# Reshaping a minibinder for a DarT domain-containing protein

Our target is a DarT domain-containing protein from Actinomycetes.

Target sequence: MPARPTPTEVFHFTHVDHLATIISQGLLADTTAQHSGNLTHEVGNAQIKQQRRQRQVPTDQGLSVADHVPFYFAPRSPMMYSIAKGNVPTYQDGIGRLIYLHSDLDHLYALGYRPILTDRNAALNVAEFRQFVLQDPLEDGFIDWPLMRAKYWKSTDDAPDRRERRMAEALVQGRVGWEAITAISTRNQQVADEVNSILTGARVSLPVNVRGGWYF

Starting binder: MEDFLEDAEEFIKLYRNAKSIKKALDIAEFFAWYVAENPDLVREYIESVEDEETREELRRQFERFEEALRRGDKKGRFEAGMLILAILAR

Modelled complex:
Amino acid sequence: MPARPTPTEVFHFTHVDHLATIISQGLLADTTAQHSGNLTHEVGNAQIKQQRRQRQVPTDQGLSVADHVPFYFAPRSPMMYSIAKGNVPTYQDGIGRLIYLHSDLDHLYALGYRPILTDRNAALNVAEFRQFVLQDPLEDGFIDWPLMRAKYWKSTDDAPDRRERRMAEALVQGRVGWEAITAISTRNQQVADEVNSILTGARVSLPVNVRGGWYF
Amino acid sequence: MEDFLEDAEEFIKLYRNAKSIKKALDIAEFFAWYVAENPDLVREYIESVEDEETREELRRQFERFEEALRRGDKKGRFEAGMLILAILAR
């Protein structure tokens, strides 16, 4: 299996309306955000979020998957696809106002974060967890890097778990500060302009890219 | 050119091996997205096709695809993309 890309990019998508709060308070784990009342839009599937609150992370005793900030290793995730198809009952506004927050494992590690990796959708009982260490090339297939780059990720007869493997995650306990975010990507220029306005108002600066192809 | 051939071969293999109409449509939907992201590669490939009849057929469907893309016509984009994939999968 190929080694992890260097840098190993990771992505978190959220509603653009959350951006100002994320700049000031950081990107919060679901359980932390729920307690603080900071969520204005429930983008995730409520049933999946409940499963994540119940799934224990073996390497972080006493903590669930929902106690971590999640990142995917690629855009155009199965979760975003579900939203685009209207299959998320709590969020029917489509994908156009969702934005990608970029980071990477090397940057997170350098800042002192210690991500926990999953080989697939972390909510599944069969998901395996691994502590990220900087020197690990991750070339043993724990994360399927060709699948992260694949243009088509739905399950096939030969690989019935492809969809779930495509949902491999990097999990960061509790909170990821603004300093860890390296760029923002949007569906179109209209949303990019809104993002730039928010950044200017908060007196911060980051690359903002239009990535229409990262949306369904 | 090499990158397109590798990606297209994967889509063609998936399409030929699809065991239901629903699976074939899913593959075609993702292929149409791929064409929208890589129009210059697709155009270059079409112009390299040796068989004149096939090249003209692909060119016609690609033109329909590009028009649908400009109009924001997602259904038209999907239909033209599916026809491109079907021609390639012959």

Every structure and outcome here comes from computational prediction, judged at the binding interface, and none has been measured.

## 1. Glutamate in place of Lys23

We begin with glutamate in place of the binder's Lys23, and the predicted outcome for engagement of the target is an improvement. The lysine, on helix 2, hydrogen-bonds to the backbone of target Ser155. The glutamate gives that up and only brushes target Tyr152 and Thr156, while binder Trp33 trades contact with target Arg76 for Tyr81.

These contacts hardly explain a gain, though a negative charge may sit more comfortably beside a target loop carrying Lys151 and Lys154. This variant becomes our working design.

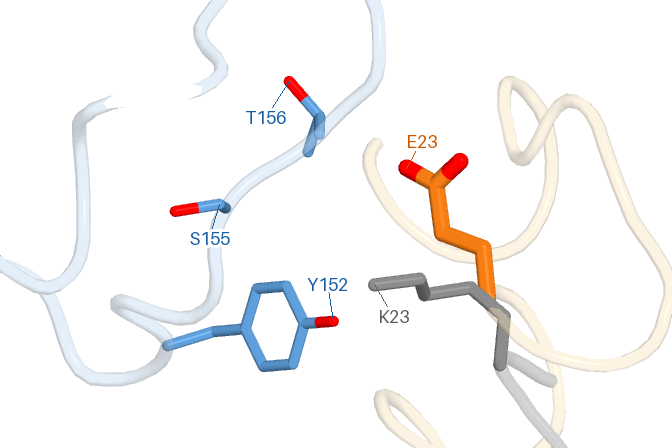
Glutamate in place of Lys23 near target Tyr152, Ser155 and Thr156, with the old side chain gray, the new one orange and the target's residues blue. Only one of the repeated predictions is pictured each time, with dashes for its possible hydrogen bonds; only those that persist from model to model count as bonds in the text.

## 2. Isoleucine in place of Phe30

Relative to the working design, isoleucine in place of Phe30 makes a far poorer predicted binder. Look at what surrounds this phenylalanine on helix 2: the target's Tyr81, Tyr152, Trp153, Lys154 and Phe216. With isoleucine, no reliable bound arrangement emerges. Both side chains are hydrophobic, so we can infer that this largely aromatic patch needs the reach and flat face of the ring. We keep Phe30.

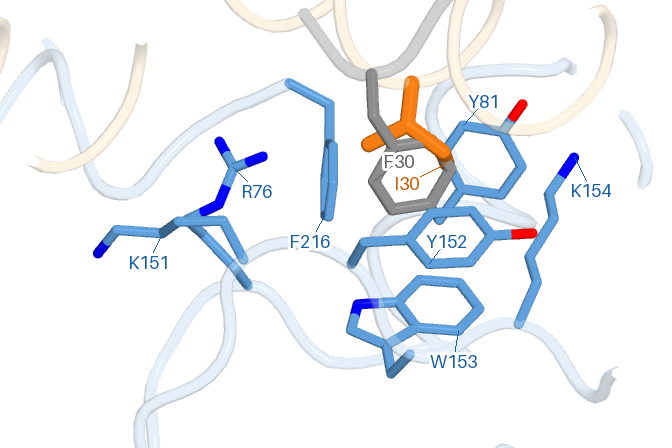
Isoleucine in place of Phe30, with target Tyr81, Tyr152, Trp153, Lys154 and Phe216.

## 3. Arginine, glycine and tyrosine at 19, 23 and 30

It seems that arginine in place of Lys19, glycine in place of Glu23 and tyrosine in place of Phe30 are together highly unfavorable to predicted binding. The complex cannot be modelled with confidence.

Lys19, in a binder loop, had a salt bridge to target Asp158, which arginine could in principle retain. Glycine may loosen helix 2, and tyrosine brings a hydroxyl into the snug surroundings of Phe30. We cannot tell which mutation is responsible, and none is kept.

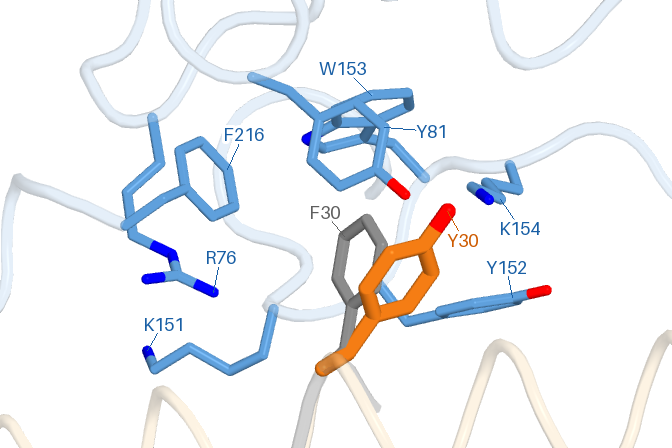
Tyrosine in place of Phe30, with the variant laid onto the earlier design's pose beside target Tyr81, Tyr152, Trp153 and Phe216.

## 4. Valine, isoleucine and aspartate at 30, 33 and 37

Now take valine in place of Phe30, isoleucine in place of Trp33 and aspartate in place of Glu37. Against the target, this variant is predicted to perform far worse than the working design, and its placement is again uncertain.

All three lie along one face of helix 2, where Trp33 rested against target Tyr81 and Phe216, and Glu37 against Gly213. Losing Phe30 is a reasonable suspect after variant 2, but the effects are entangled. We set the variant aside.

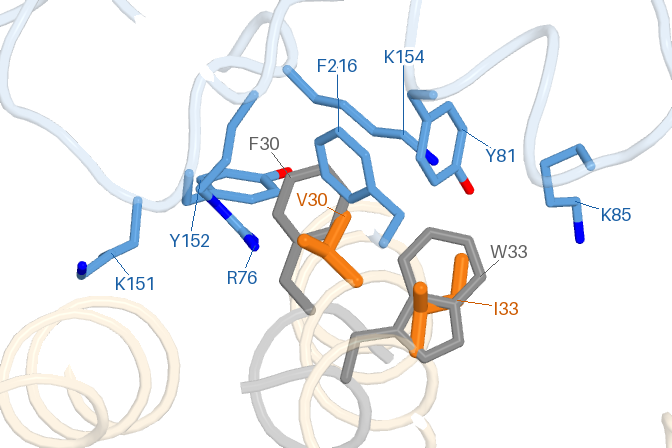
Valine in place of Phe30 and isoleucine in place of Trp33, with target Tyr81, Tyr152, Lys154 and Phe216.

## 5. Arginine in place of Glu23

Here we assess arginine in place of Glu23, and its computed binding is far weaker than that of the working design. Yet where glutamate made only glancing contact, arginine lies against target Thr156 and forms a salt bridge with Asp157.

So an attractive new contact does not guarantee a better design. Both lysine and arginine trail glutamate here, which suggests that positive charge is unwelcome, although the contacts do not show why. Glu23 stays.

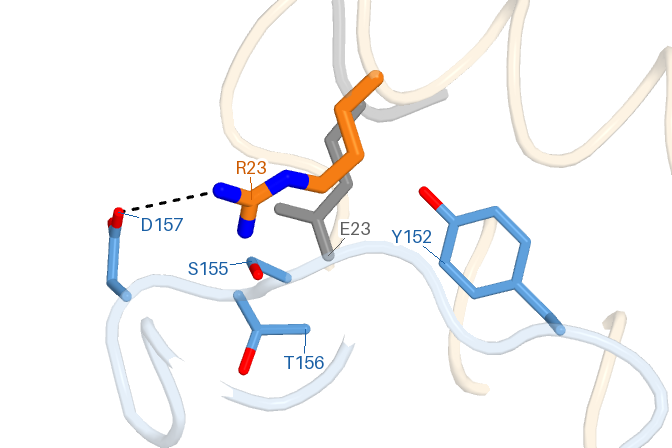
Arginine in place of Glu23, with target Tyr152, Ser155, Thr156 and Asp157.

## 6. Phenylalanine, aspartate and glutamate at 34, 37 and 75

With phenylalanine in place of Tyr34, aspartate in place of Glu37 and glutamate in place of Lys75, the binder is expected to bind more strongly. On helix 2, contact actually becomes lighter, both from position 34 to target Lys151 and from position 37 to target Gly213. Position 75, on helix 5, has no lasting contact before or after.

The added negative charge might complement this lysine- and arginine-rich site, but no mutation can be credited alone. All three enter the working design.

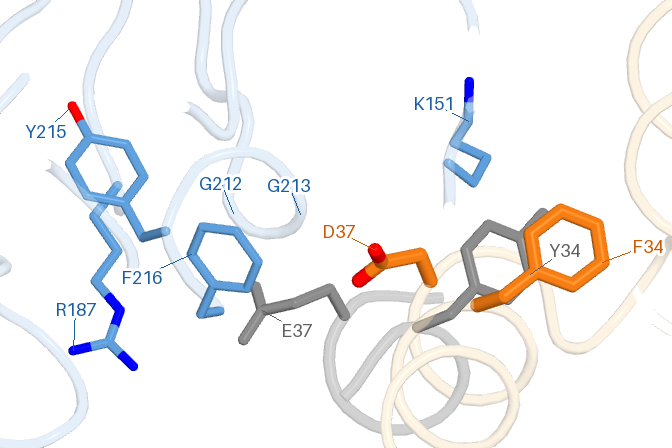
Aspartate in place of Glu37 and phenylalanine in place of Tyr34, with target Lys151, Arg187, Gly213 and Phe216.

## 7. Aspartate, serine and glutamine at 38, 42 and 83

For aspartate in place of Asn38, serine in place of Val42 and glutamine in place of Leu83, the modelled outcome for target engagement is an improvement. They sit in a binder loop, helix 3 and helix 5, respectively, and none touches the target consistently in either form. Contacts therefore offer no explanation; the effect may come through the binder's fold or overall charge. We carry all three forward.

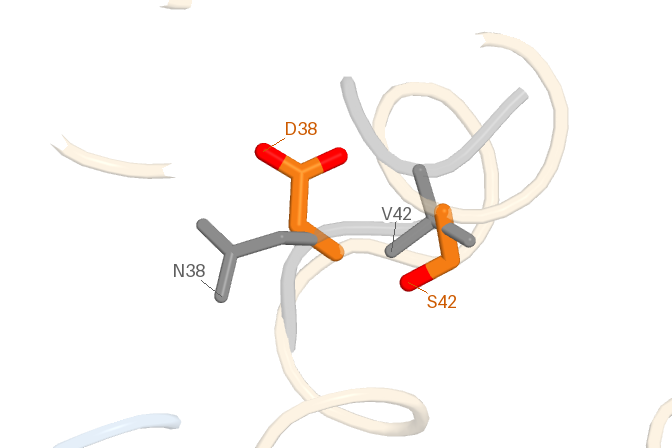
Aspartate in place of Asn38 and serine in place of Val42, with no target residue near enough to be drawn.

## 8. Valine in place of Trp33

Compared with the working design, valine in place of Trp33 makes a better predicted binder. Tryptophan leaned on target Tyr81 and Phe216, whereas valine nestles against Gly213 and Phe216. Elsewhere, binder Asp3 gains a salt bridge to target Arg149, and binder Lys74 and Arg77 gain hydrogen bonds to the backbone of target Phe216.

Perhaps the smaller side chain lets the binder settle so that both edges of the interface engage. Val33 joins the working design.

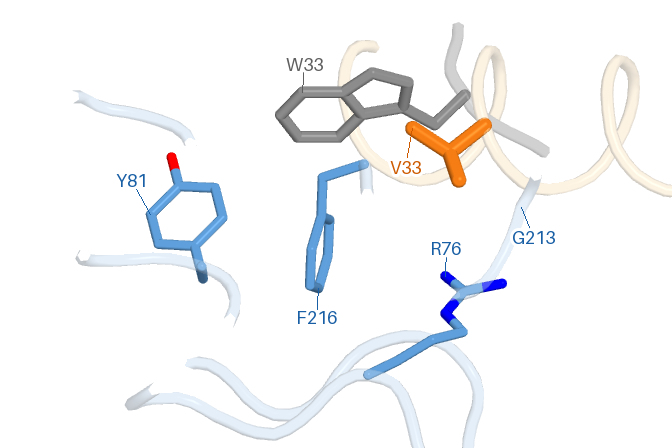
Valine in place of Trp33, with target Arg76, Tyr81, Gly213 and Phe216.

## 9. Methionine in place of Glu29

Methionine in place of Glu29 appears highly unfavorable to predicted binding. This helix 2 glutamate rests against target Tyr81, hydrogen-bonds to it and pairs with Lys85. Methionine touches target Lys85 and Phe216 but cannot reproduce those polar bonds.

Binder Asp26 also loses its packing against target Tyr152 and Lys154, and binder Arg77 loses its hydrogen bond and approaches the like-charged target Arg187. A new salt bridge from binder Asp37 to target Arg211 evidently does not compensate. We retain Glu29.

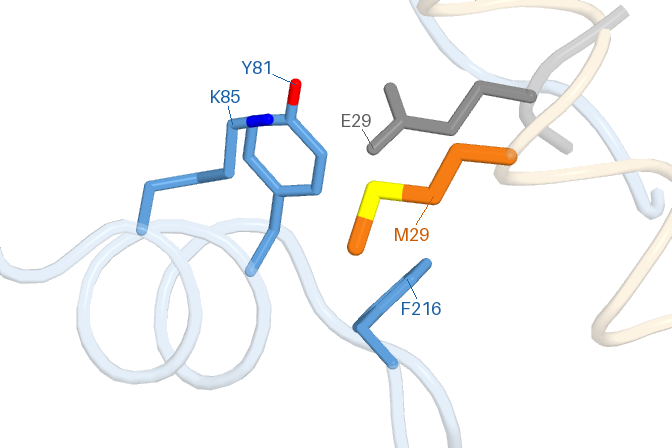
Methionine in place of Glu29, with target Tyr81, Lys85 and Phe216.

## 10. Glutamate in place of Phe30

The variant with glutamate in place of Phe30 performs far worse in the predictions than the working design. No trustworthy complex is found. Although target Lys154 is nearby, a carboxylate is presumably a poor substitute for a ring among aromatic side chains, where burying a charge is costly. Phe30 remains.

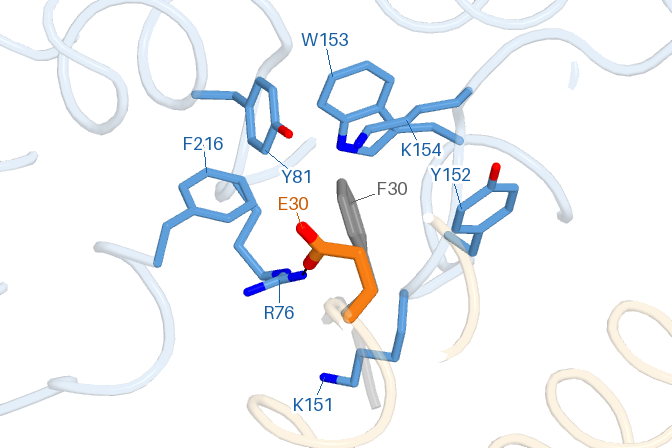
Glutamate in place of Phe30, with target Tyr81, Tyr152, Trp153, Lys154 and Phe216.

## 11. Tyrosine in place of Phe11

Turning to tyrosine in place of Phe11, we find computed binding far weaker than that of the working design. Phe11, on helix 1, lies against target Lys151 and Tyr152; tyrosine keeps only Lys151. Binder Asp3 and Asp7 lose their salt bridges to target Arg149, and binder Phe34 slips off Lys151. The added hydroxyl probably finds no room and displaces helix 1, so we keep phenylalanine.

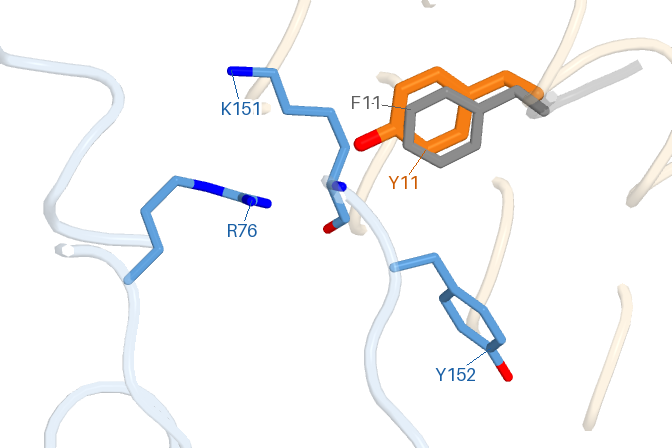
Tyrosine in place of Phe11, with target Arg76, Lys151 and Tyr152.

## 12. Glutamate in place of Asp3

With glutamate in place of Asp3, the binder is expected to bind about as strongly as before. Near the start of helix 1, Asp3 engages target Arg149 through a salt bridge and a backbone hydrogen bond, while glutamate merely grazes it. Those bonds seem dispensable, perhaps because the charge is preserved and other binder acids lie nearby. Asp3 stays.

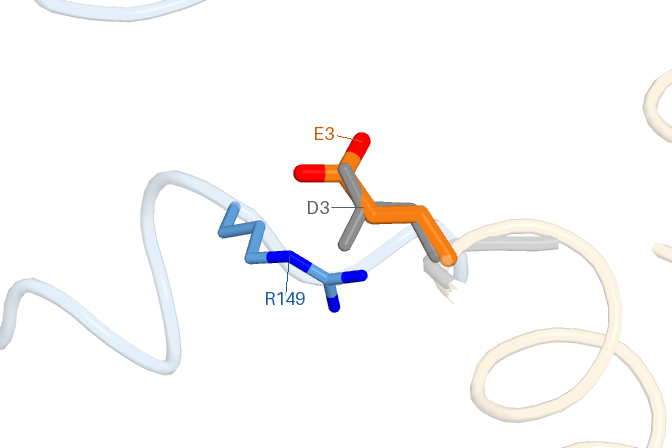
Glutamate in place of Asp3, with target Arg149.

## 13. Isoleucine in place of Asp26

The predicted outcome of isoleucine in place of Asp26 is a large loss of engagement. This helix 2 aspartate contacts target Tyr152 and Lys154 and forms a salt bridge with the lysine. Isoleucine retains only nonpolar contact with Lys154. A potentially repulsive approach between binder Lys22 and that lysine disappears too, but the missing charge pair likely matters more. We keep Asp26.

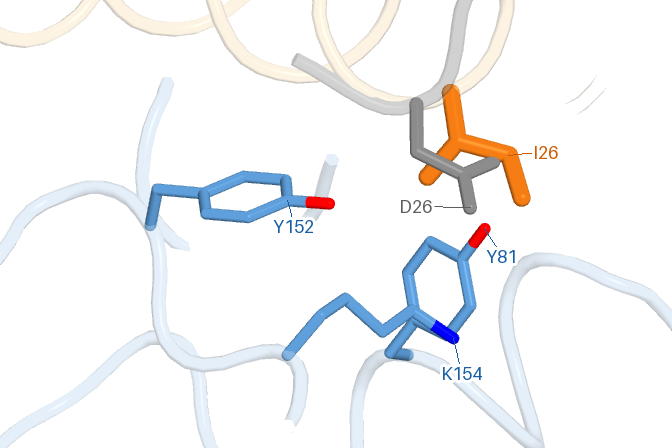
Isoleucine in place of Asp26, with target Tyr81, Tyr152 and Lys154.

## 14. Isoleucine in place of Phe34

Relative to the working design, isoleucine in place of Phe34 gives a poorer predicted binder. Both side chains touch target Lys151, but with isoleucine, binder Asp3 and Asp7 lose their salt bridges to target Arg149. A ring at this helix 2 position may help hold helix 1 where it can reach the target. Phe34 is retained.

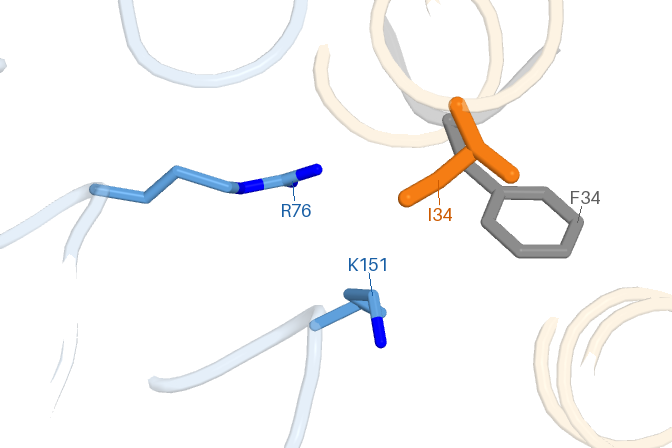
Isoleucine in place of Phe34, with target Arg76 and Lys151.

## 15. Phenylalanine in place of Leu14

It seems that phenylalanine in place of Leu14 makes little difference to predicted binding. From helix 1, both reach target Tyr152. The ring also touches Thr156, but binder Asp26 loses contact with Tyr152, and these changes may offset each other. Leu14 stays.

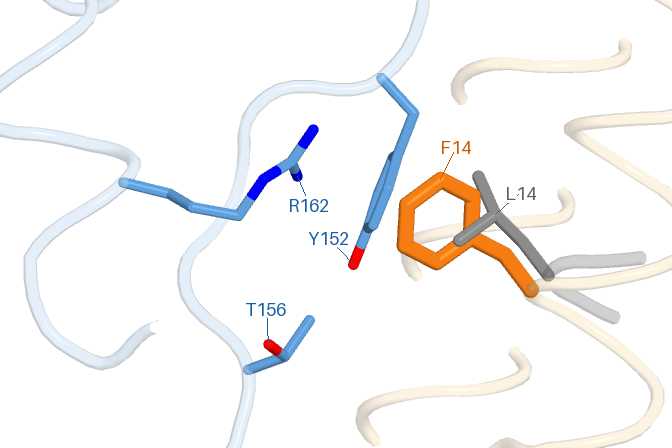
Phenylalanine in place of Leu14, with target Tyr152, Thr156 and Arg162.

## What this target wants

Our best design is variant 8, which carries Glu23, Val33, Phe34, Asp37, Asp38, Ser42, Glu75 and Gln83. It is predicted to bind far better than the starting binder, with a confidently modelled interface.

Final binder: MEDFLEDAEEFIKLYRNAKSIKEALDIAEFFAVFVADDPDLSREYIESVEDEETREELRRQFERFEEALRRGDKEGRFEAGMQILAILAR

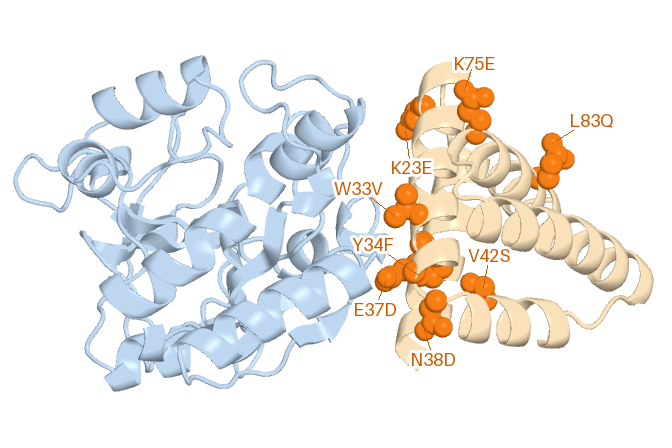
The final complex, with the target pale blue, the binder pale orange and side chains that differ from the start shown as orange spheres.

The predictions favor a nonpolar center bordered by acids. Binder Phe30 meets the target's aromatic patch, and every variant replacing it loses a dependable bound arrangement. Binder Phe11, Leu14, Ile27 and Phe34 cover target Lys151 and Tyr152. Position 14 tolerates a ring, while position 33 does better with compact valine than with tryptophan.

Around that center, the predictions favor binder Asp26 facing target Lys154 and binder Glu29 facing target Tyr81 and Lys85. Helix 1 acids meet target Arg149, with either aspartate or glutamate acceptable at 3, and helix 5 bonds to the backbone of target Phe216.

What they advise against is a hydroxyl on the binder's ring at 11, isoleucine at 34, a nonpolar replacement for the acids at 26 or 29, and a positive charge at 23, even one that makes a salt bridge.